# Substitutions in a minibinder directed at a Tylenchina protein

A lone tryptophan marks the binding site of the target, the mitogen-activated protein kinase kinase 1 interacting domain-containing protein from Tylenchina, whose sequence here may represent a single domain. It lies on a strand beside a helix, and an 88-residue minibinder was modelled against both. All structures, and all judgements of whether binding rose, fell or held, came from computation rather than measurement.

Target: MTVKIVESLEKIIRTIPDIQSILILDRDGVSVVSAGDEIRNKGMLSSCFTSSIEQARKLGMGGQRFWTFQYESHQLVLLNLEPFAVFISATPSANTGILCCLGAQLKPILDECEEIVKEVSVIQ

Starting binder: NKEMKIYDKLAKILEKIASKIFKKLKMPITQKIEFTDGTTLTMTFEEALREFMRRAKTPERKKRVLDVMAKWLEIGIKLWREFDGKNN

Here is the predicted structure of the unmutated complex.
């Protein structure tokens, strides 16, 4: 189950140029699955994403769909794909529009992640 | 009113600070917001700050916008430090 999800993420990374890593977080900011280059500070990313969503809620004017950060050595995209959050790291030359639209390709993978989370919750 | 004008001035200061940081650190931020009225906009940080301030009709809401945007700036800087910033 998890191995096939990782393989599906790895296929996306191989197919779309310049993606370095993909990390999927649940609603509590816990890492569900990741692929690509290692992300050493997942706790910090989780905290940043959950804080960002909380701030959007406090604002009360709407929902945040995505954030993009264009740095000199990296491009970062945070996607709000409830109940999951997806963090994408890429080279600065990556096509931001393609990264922001990965939701469609991620949908089957996120559906599988949701099924696994439900199975664990029922057993526990 | 007078409180609204004070918060509008503070928003202009925050915008200038953010703009200087984004230029110095080369870390522009963009986000897509789906507003409660159904409008969806992709905006730079500065554009979002101006748009939220325009939509905020009470001093309480304007203060909330300032607090949220300052926190989002803090988060952006924290991410920059982790992925692109200089080592300590």
């Amino acid at each position: 189950m998890t191995v096939k999800i990782v393989e599906s993420l790895e296929k996306i990374i191989r197919t779309i140029p310049d993606i370095q890593s993909i990390l999927i977080l649940d609603r509590d900011g816990v890492s569900v699955v990741s692929a690509g280059d290692e992300i050493r500070n997942k706790g910090m990313l989780s905290s940043c994403f959950t804080s960002s969503i909380e701030q959007a809620r406090k604002l009360g004017m709407g929902g945040q769909r995505f954030w993009t950060f264009q740095y000199e050595s990296h491009q970062l995209v945070l996607l709000n794909l409830e109940p999951f959050a997806v963090f994408i790291s890429a080279t600065p030359s990556a096509n931001t529009g393609i990264l922001c639209c990965l939701g469609a390709q991620l949908k089957p993978i996120l559906d599988e992640c949701e099924e696994i989370v439900k199975e664990v919750s029922v057993i526990q | 009113n007078k409180e609204m004008k004070i918060y509008d001035k503070l928003a202009k200061i925050l915008e200038k600070i953010a703009s200087k940081i984004f230029k110095k650190l080369k870390m522009p931020i963009t986000q897509k917001i789906e507003f409660t009225d159904g409008t969806t906009l992709t905006m730079t940080f500065e554009e979002a700050l101006r748009e939220f301030m325009r939509r905020a009709k009470t001093p309480e809401r304007k203060k909330r916008v300032l607090d949220v945007m300052a926190k989002w700036l803090e988060i952006g800087i924290k991410l920059w430090r982790e992925f692109d910033g200089k080592n300590n």

The binder's first strand paired with target residues Gly63 to Gln70, while its third helix lay along the target's helix. Each mutant was compared with its parent, the best design up to that point. Below, mutated residues belong to the binder, and the residues they contact belong to the target.

## 1. Positions 30 and 83

Histidine replaced strand residue Thr30, which paired with the Thr68 backbone, and tyrosine replaced third-helix Phe83, which packed against Leu45, His74, Leu76 and Phe87. The prediction was reduced binding. His30 lost the pairing and Tyr83 lost Leu45, perhaps because its hydroxyl suited that largely nonpolar pocket poorly. Either change could have been responsible.

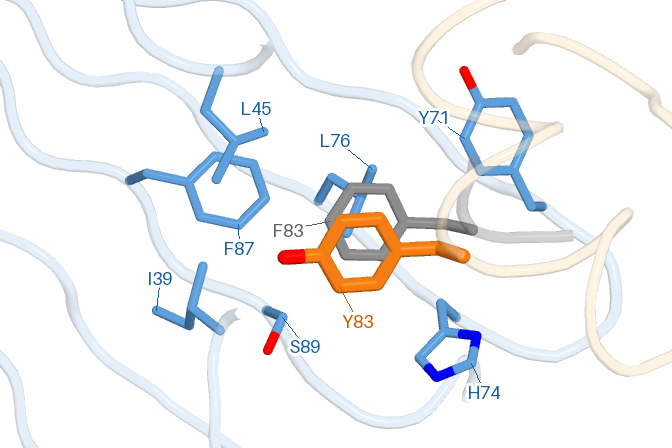
Tyrosine in place of Phe83 near Leu45, His74, Leu76 and Phe87, with the old side chain gray, the new one orange and target residues blue. The close-ups each come from a single predicted structure, whose polar contacts are dashed; a bond that most other predictions lack is treated as absent in the text.

## 2. Positions 35 and 61

This mutant had tryptophan in place of strand residue Phe35, which rested on Met61, and histidine in place of third-helix Arg61, which grazed Leu59 to Met61. It was a comparable predicted binder to the parent. Trp35 still covered Met61, suggesting room for a larger ring, while His61 made no lasting contact.

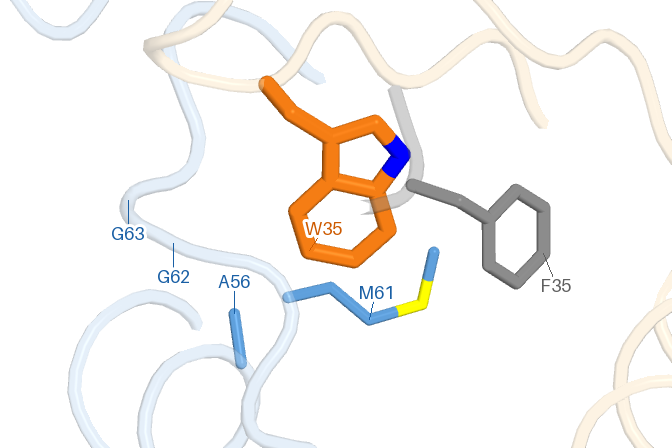
Tryptophan in place of Phe35 near Ala56, Met61, Gly62 and Gly63, with the old binder overlaid on the new pose.

## 3. Positions 27 and 52

Loop residue Met27, which lay against Tyr71, became threonine, and second-helix Phe52, which covered Leu59 and Met61, became tryptophan. The pair weakened the modelled interaction. Thr27 scarcely reached Tyr71. Trp52 kept both partners, but third-helix contacts shifted, so either lost packing or added bulk may have mattered.

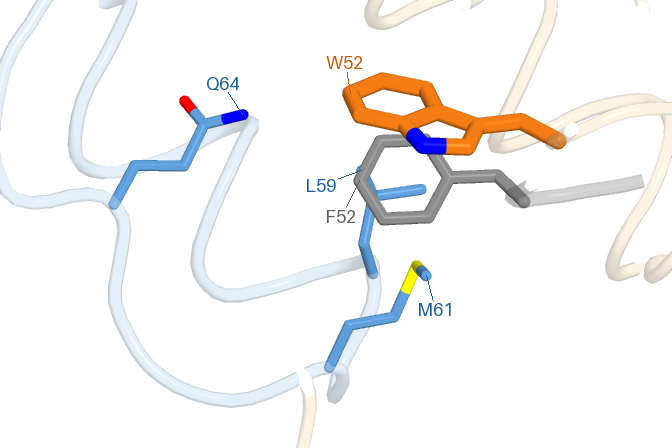
Tryptophan in place of Phe52, with target Leu59, Met61 and Gln64.

## 4. Positions 76 and 80

In the third helix, aspartate replaced Gly76 and leucine replaced Trp80. Both original backbones hydrogen-bonded to Tyr71, and Trp80 also packed against it. Carrying these mutations, the binder was predicted to bind worse than the parent. Both bonds disappeared, although Leu80 still touched Tyr71. A charged side chain may have crowded the space that glycine left open.

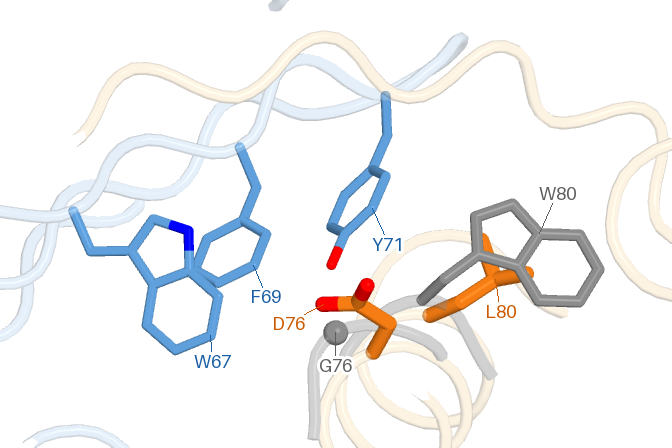
Aspartate in place of Gly76 and leucine in place of Trp80, with target Trp67, Phe69 and Tyr71.

## 5. Positions 64 and 80

Aspartate replaced third-helix Arg64, which packed on Lys58 and bonded to its backbone, while tyrosine replaced Trp80 beside Tyr71. In silico, affinity declined relative to the parent. Tyr80 preserved tryptophan's contacts, whereas short Asp64 hardly reached Lys58, making it the likelier cause.

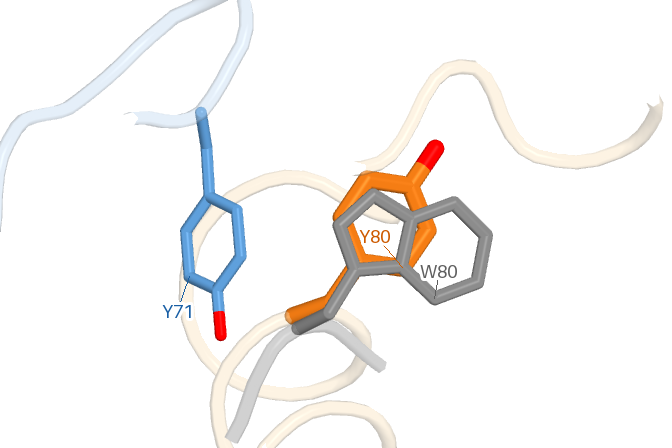
Tyrosine in place of Trp80, beside target Tyr71.

## 6. Positions 26 and 78

Alanine replaced loop residue Lys26, the salt-bridge partner of Glu72, and isoleucine replaced third-helix Lys78, which lay across Met44 and Cys48. The calculation indicated reduced binding. Ile78 kept that packing, but alanine could not pair with an acid, so the lost bridge was a plausible explanation.

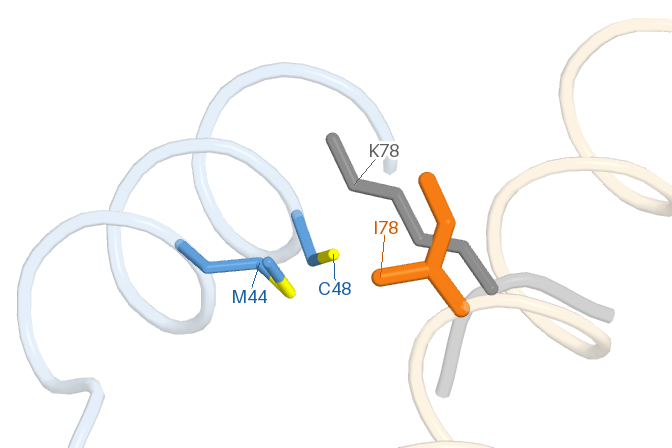
Isoleucine in place of Lys78, with target Met44 and Cys48.

## 7. Positions 61 and 80

Serine in place of the peripheral Arg61 accompanied leucine in place of Trp80, a partner of Tyr71. The mutant was a weaker predicted binder than the parent. Ser61 had no stable contact, and Leu80 again lacked the backbone bond to Tyr71. Since His61 had been tolerated, the missing aromatic ring was the stronger suspect.

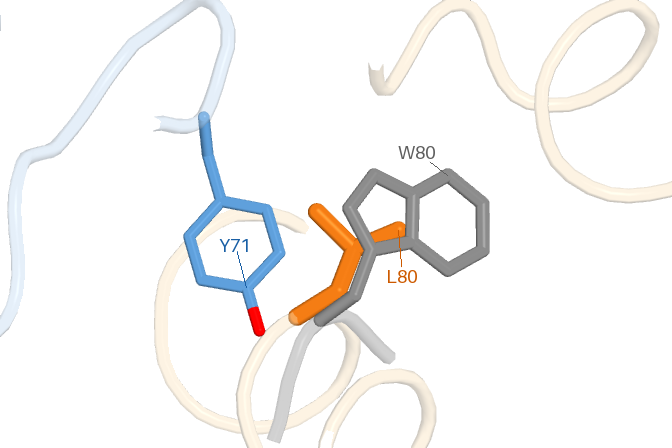
Leucine in place of Trp80, beside target Tyr71.

## 8. Positions 31 and 84

Methionine replaced strand residue Gln31, which hydrogen-bonded to Gln64 and Trp67. Glutamate replaced third-helix Asp84, which packed on Tyr71 and Ser73 and bonded to the Glu72 and Ser73 backbones. Together they strengthened the modelled interaction, and this mutant became the parent. Met31 retained only packing on Trp67, while Glu84 added bonds to Ser73 and His74. The longer acid probably reached this loop better, though its effect was not isolated.

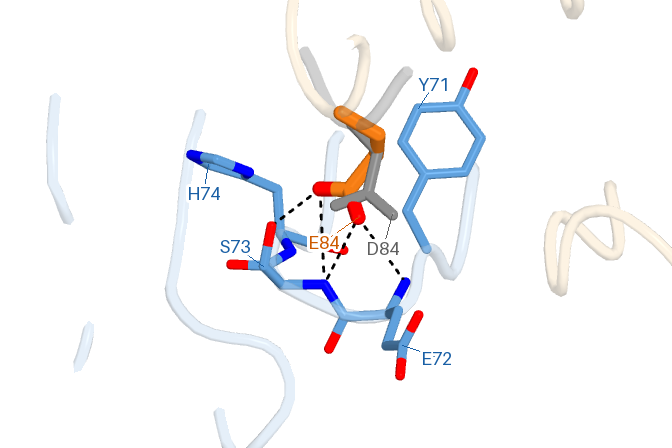
Glutamate in place of Asp84, with target Tyr71, Glu72, Ser73 and His74.

## 9. Position 28

Pro28 began the first strand, packing on Gln70 and pairing with its backbone. Carrying leucine in its place, the binder was predicted to bind better than the parent, and the mutation was retained. Local contacts were unchanged and did not explain the gain. Leucine has the backbone NH that proline lacks and may have made a more regular strand.

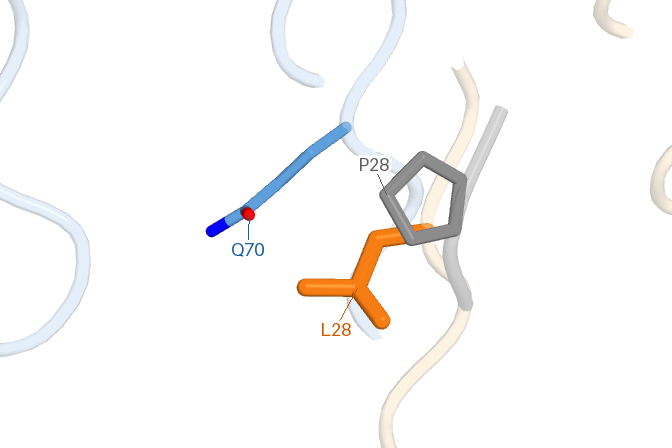
Leucine in place of Pro28, beside target Gln70.

## 10. Positions 82 and 84

Glutamine replaced third-helix Glu82, which touched Met44, and tyrosine replaced Glu84, which bonded to Ser73 and His74. Computed affinity fell below the parent's. Gln82 gained bonds to Arg40 and Asn41, but Tyr84 only brushed Ser73, and binder residues Trp80 and Phe83 lost their backbone bonds. Removing the carboxylate probably loosened this end of the helix.

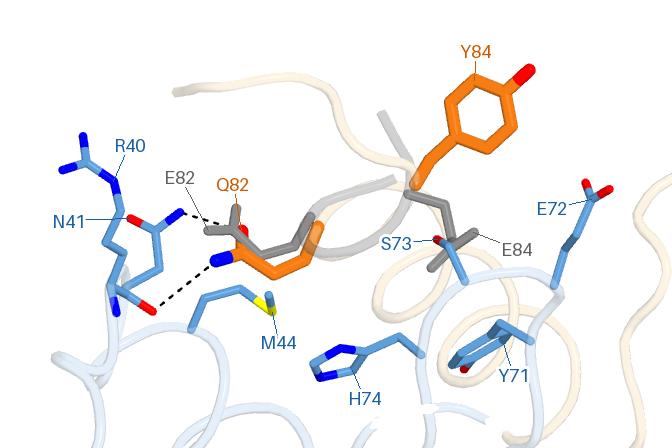
Tyrosine in place of Glu84 and glutamine in place of Glu82, with target Arg40, Asn41, Met44 and Tyr71 to His74.

## 11. Positions 31 and 34

Met31, which packed on Trp67, reverted to glutamine, and aspartate replaced strand residue Glu34, which paired with Gly63 and formed a salt bridge with Arg65. The prediction was enhanced binding, and both mutations were carried forward. Gln31 regained its bond to Gln64, Asp34 kept glutamate's contacts, and the binder's Ile33 now touched Gly62. The strand may have seated more closely, through either change.

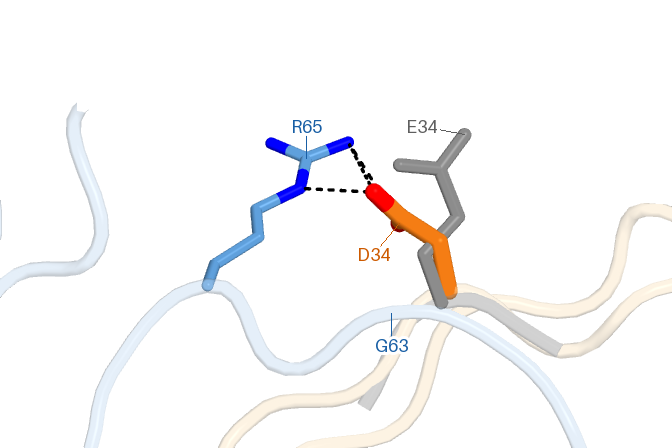
Aspartate in place of Glu34, with target Gly63 and Arg65.

## 12. Positions 52 and 84

Methionine replaced Phe52, over Leu59 and Met61, and glutamine replaced Glu84, at the Ser73–His74 loop. This was a far weaker predicted binder than the parent. Both new side chains made only glancing contact. Flexible methionine apparently could not match the ring, nor an amide the carboxylate, though their shares could not be separated.

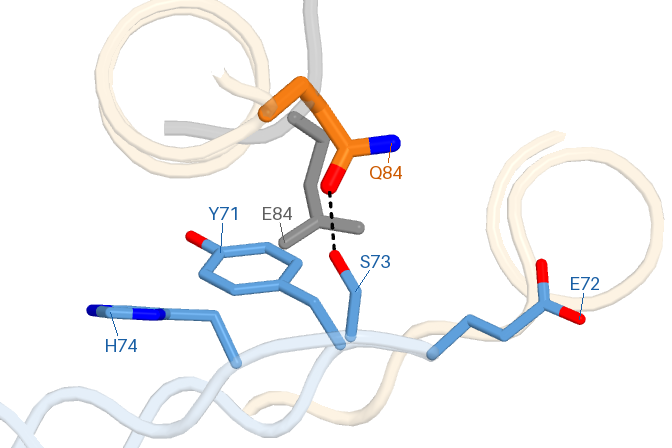
Glutamine in place of Glu84, with target Tyr71 to His74.

## 13. Positions 35 and 52

Valine replaced Phe35 and leucine replaced Phe52, both of which had packed on Met61. The modelled interaction was greatly weakened. Val35 lost Met61, Leu52 lost Leu59, and the binder's Thr36 and Arg55 also released Met61. The smaller side chains presumably left this hydrophobic patch underfilled.

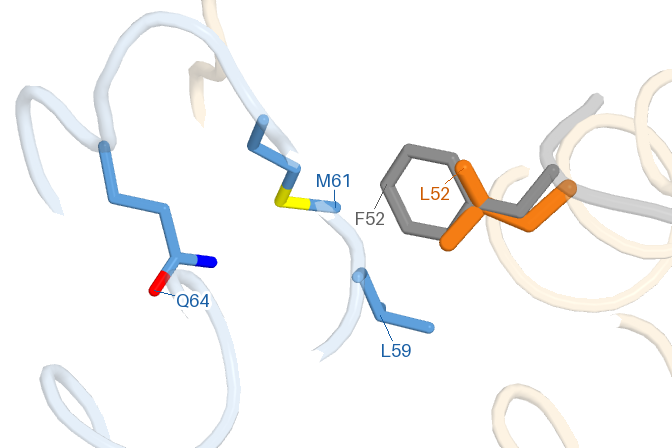
Leucine in place of Phe52, with target Leu59, Met61 and Gln64.

## 14. Positions 32 and 34

Glutamine replaced strand residue Lys32, which lay against Phe66 and the like-charged Arg65, and leucine replaced Asp34, the salt-bridge partner of Arg65. Carrying both, the binder was expected to bind like the parent, which was kept. Backbone pairing survived. Relief of repulsion may have offset the lost bridge, or neither charge mattered much.

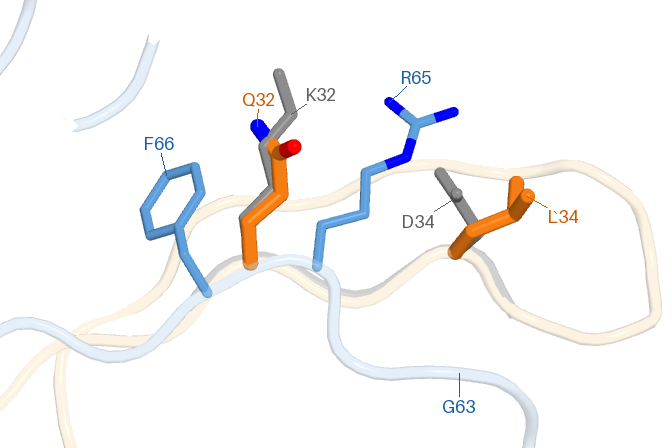
Glutamine in place of Lys32 and leucine in place of Asp34, with target Gly63, Arg65 and Phe66.

## 15. Positions 30 and 32

Glutamine replaced Thr30, which bonded to Thr68, and glutamate replaced Lys32, beside Arg65 and Phe66. In silico, affinity was on par with the parent's. Gln30 kept the pairing and added a bond to Gln70, while Glu32 formed a salt bridge with Arg65. Competition from water may have made these additions worth little.

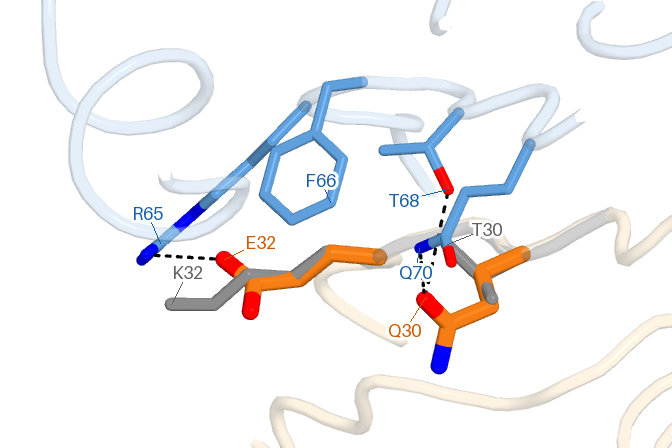
Glutamate in place of Lys32 and glutamine in place of Thr30, with target Arg65, Phe66, Thr68 and Gln70.

## 16. Positions 32 and 80

Glutamate in place of Lys32, beside Arg65, was combined with tyrosine in place of Trp80, against Tyr71. The prediction was unchanged binding. Glu32 again bridged to Arg65, and Tyr80 preserved both packing and the backbone bond. Tyrosine thus seemed an adequate aromatic substitute, further implicating Asp64 in the fifth mutant.

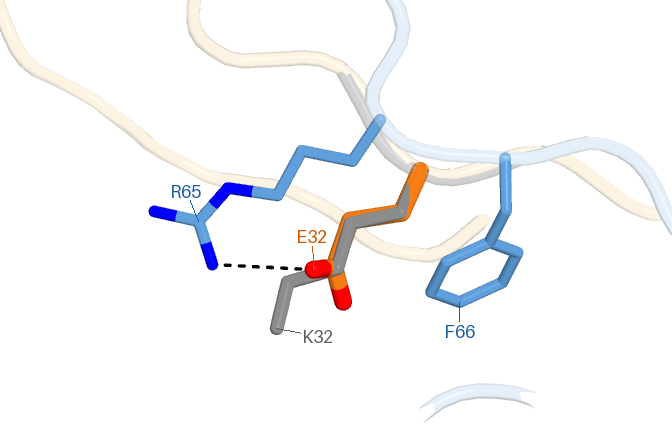
Glutamate in place of Lys32, with target Arg65 and Phe66.

## 17. Positions 68 and 88

Serine replaced third-helix Val68, which packed on Gln55 and Leu59, and glutamate replaced the terminal Asn88, which skimmed Arg40. The mutant matched the parent in predicted binding. Ser68 exchanged packing for hydrogen bonds to Gln55, apparently an even trade, and Glu88 found no regular partner.

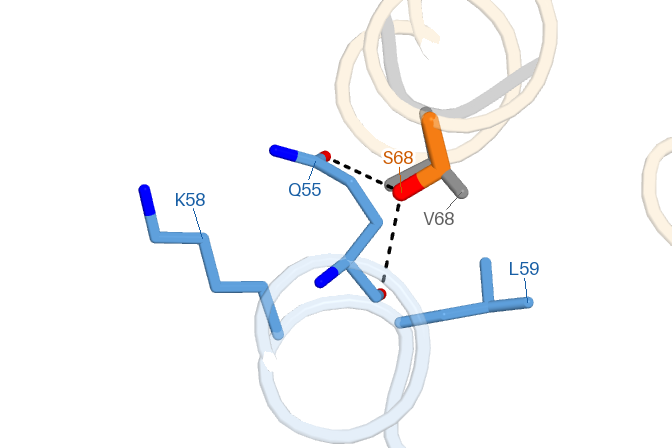
Serine in place of Val68, with target Gln55, Lys58 and Leu59.

## 18. Position 42

Serine replaced Thr42, which touched Phe66 from the second strand. This left the modelled interaction about as strong as before. The contact vanished with the methyl group, suggesting that it had contributed little.

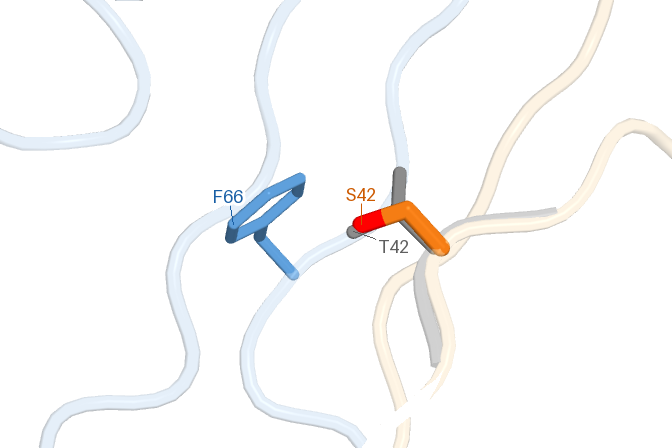
Serine in place of Thr42, near target Phe66.

## 19. Positions 32 and 72

Glutamate replaced Lys32 beside Arg65, and leucine replaced third-helix Trp72, which bonded to the Ser52 backbone and packed on Ser52, Gln55, Ala56, Leu59, Gln64 and Trp67. Carrying both, the binder was predicted to bind like the parent. Glu32 bridged to Arg65, Leu72 settled against Trp67 and Phe69, and the binder's Ile75 also reached Phe69. This repacking may have compensated for the lost ring.

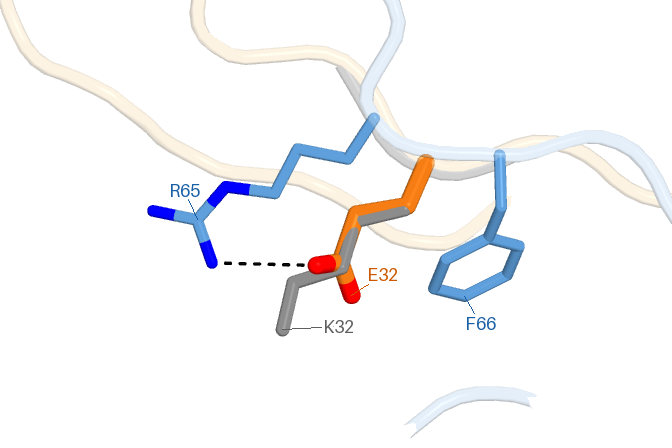
Glutamate in place of Lys32, with target Arg65 and Phe66.

## What the predictions favored

The best design was the eleventh mutant, with leucine in place of Pro28, aspartate in place of Glu34 and glutamate in place of Asp84. Its interface was confidently modelled, and its predicted binding far exceeded that of the starting binder.

Final binder: NKEMKIYDKLAKILEKIASKIFKKLKMLITQKIDFTDGTTLTMTFEEALREFMRRAKTPERKKRVLDVMAKWLEIGIKLWREFEGKNN

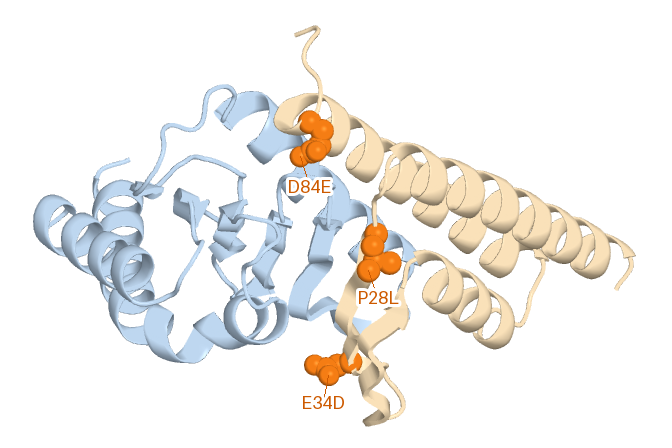
The final complex, with the target pale blue, the binder pale orange and side chains that differ from the start as orange spheres.

The predictions favored a binder strand paired along target Gly63 to Gln70, with leucine rather than proline at position 28, and Gln31 and Asp34 together. They favored aromatic side chains at binder positions 35 and 52, over the target's Leu59–Met61 patch, and at 80, against its Tyr71. Nearby, the best design kept Gly76, Phe83 in a largely nonpolar pocket, and Glu84 bonded to the target's Ser73 and His74. Lys26, Met27 and Arg64 also appeared worth retaining. Binder positions 32, 42, 68, 72 and 88 tolerated the substitutions tried.

Most mutations were tested in pairs, so individual assignments remained inferences. On that footing, the predictions argued against shrinking the aromatic side chains at 35, 52 or 80, filling the space at 76, disrupting the strand pairing, or removing the carboxylate at 84.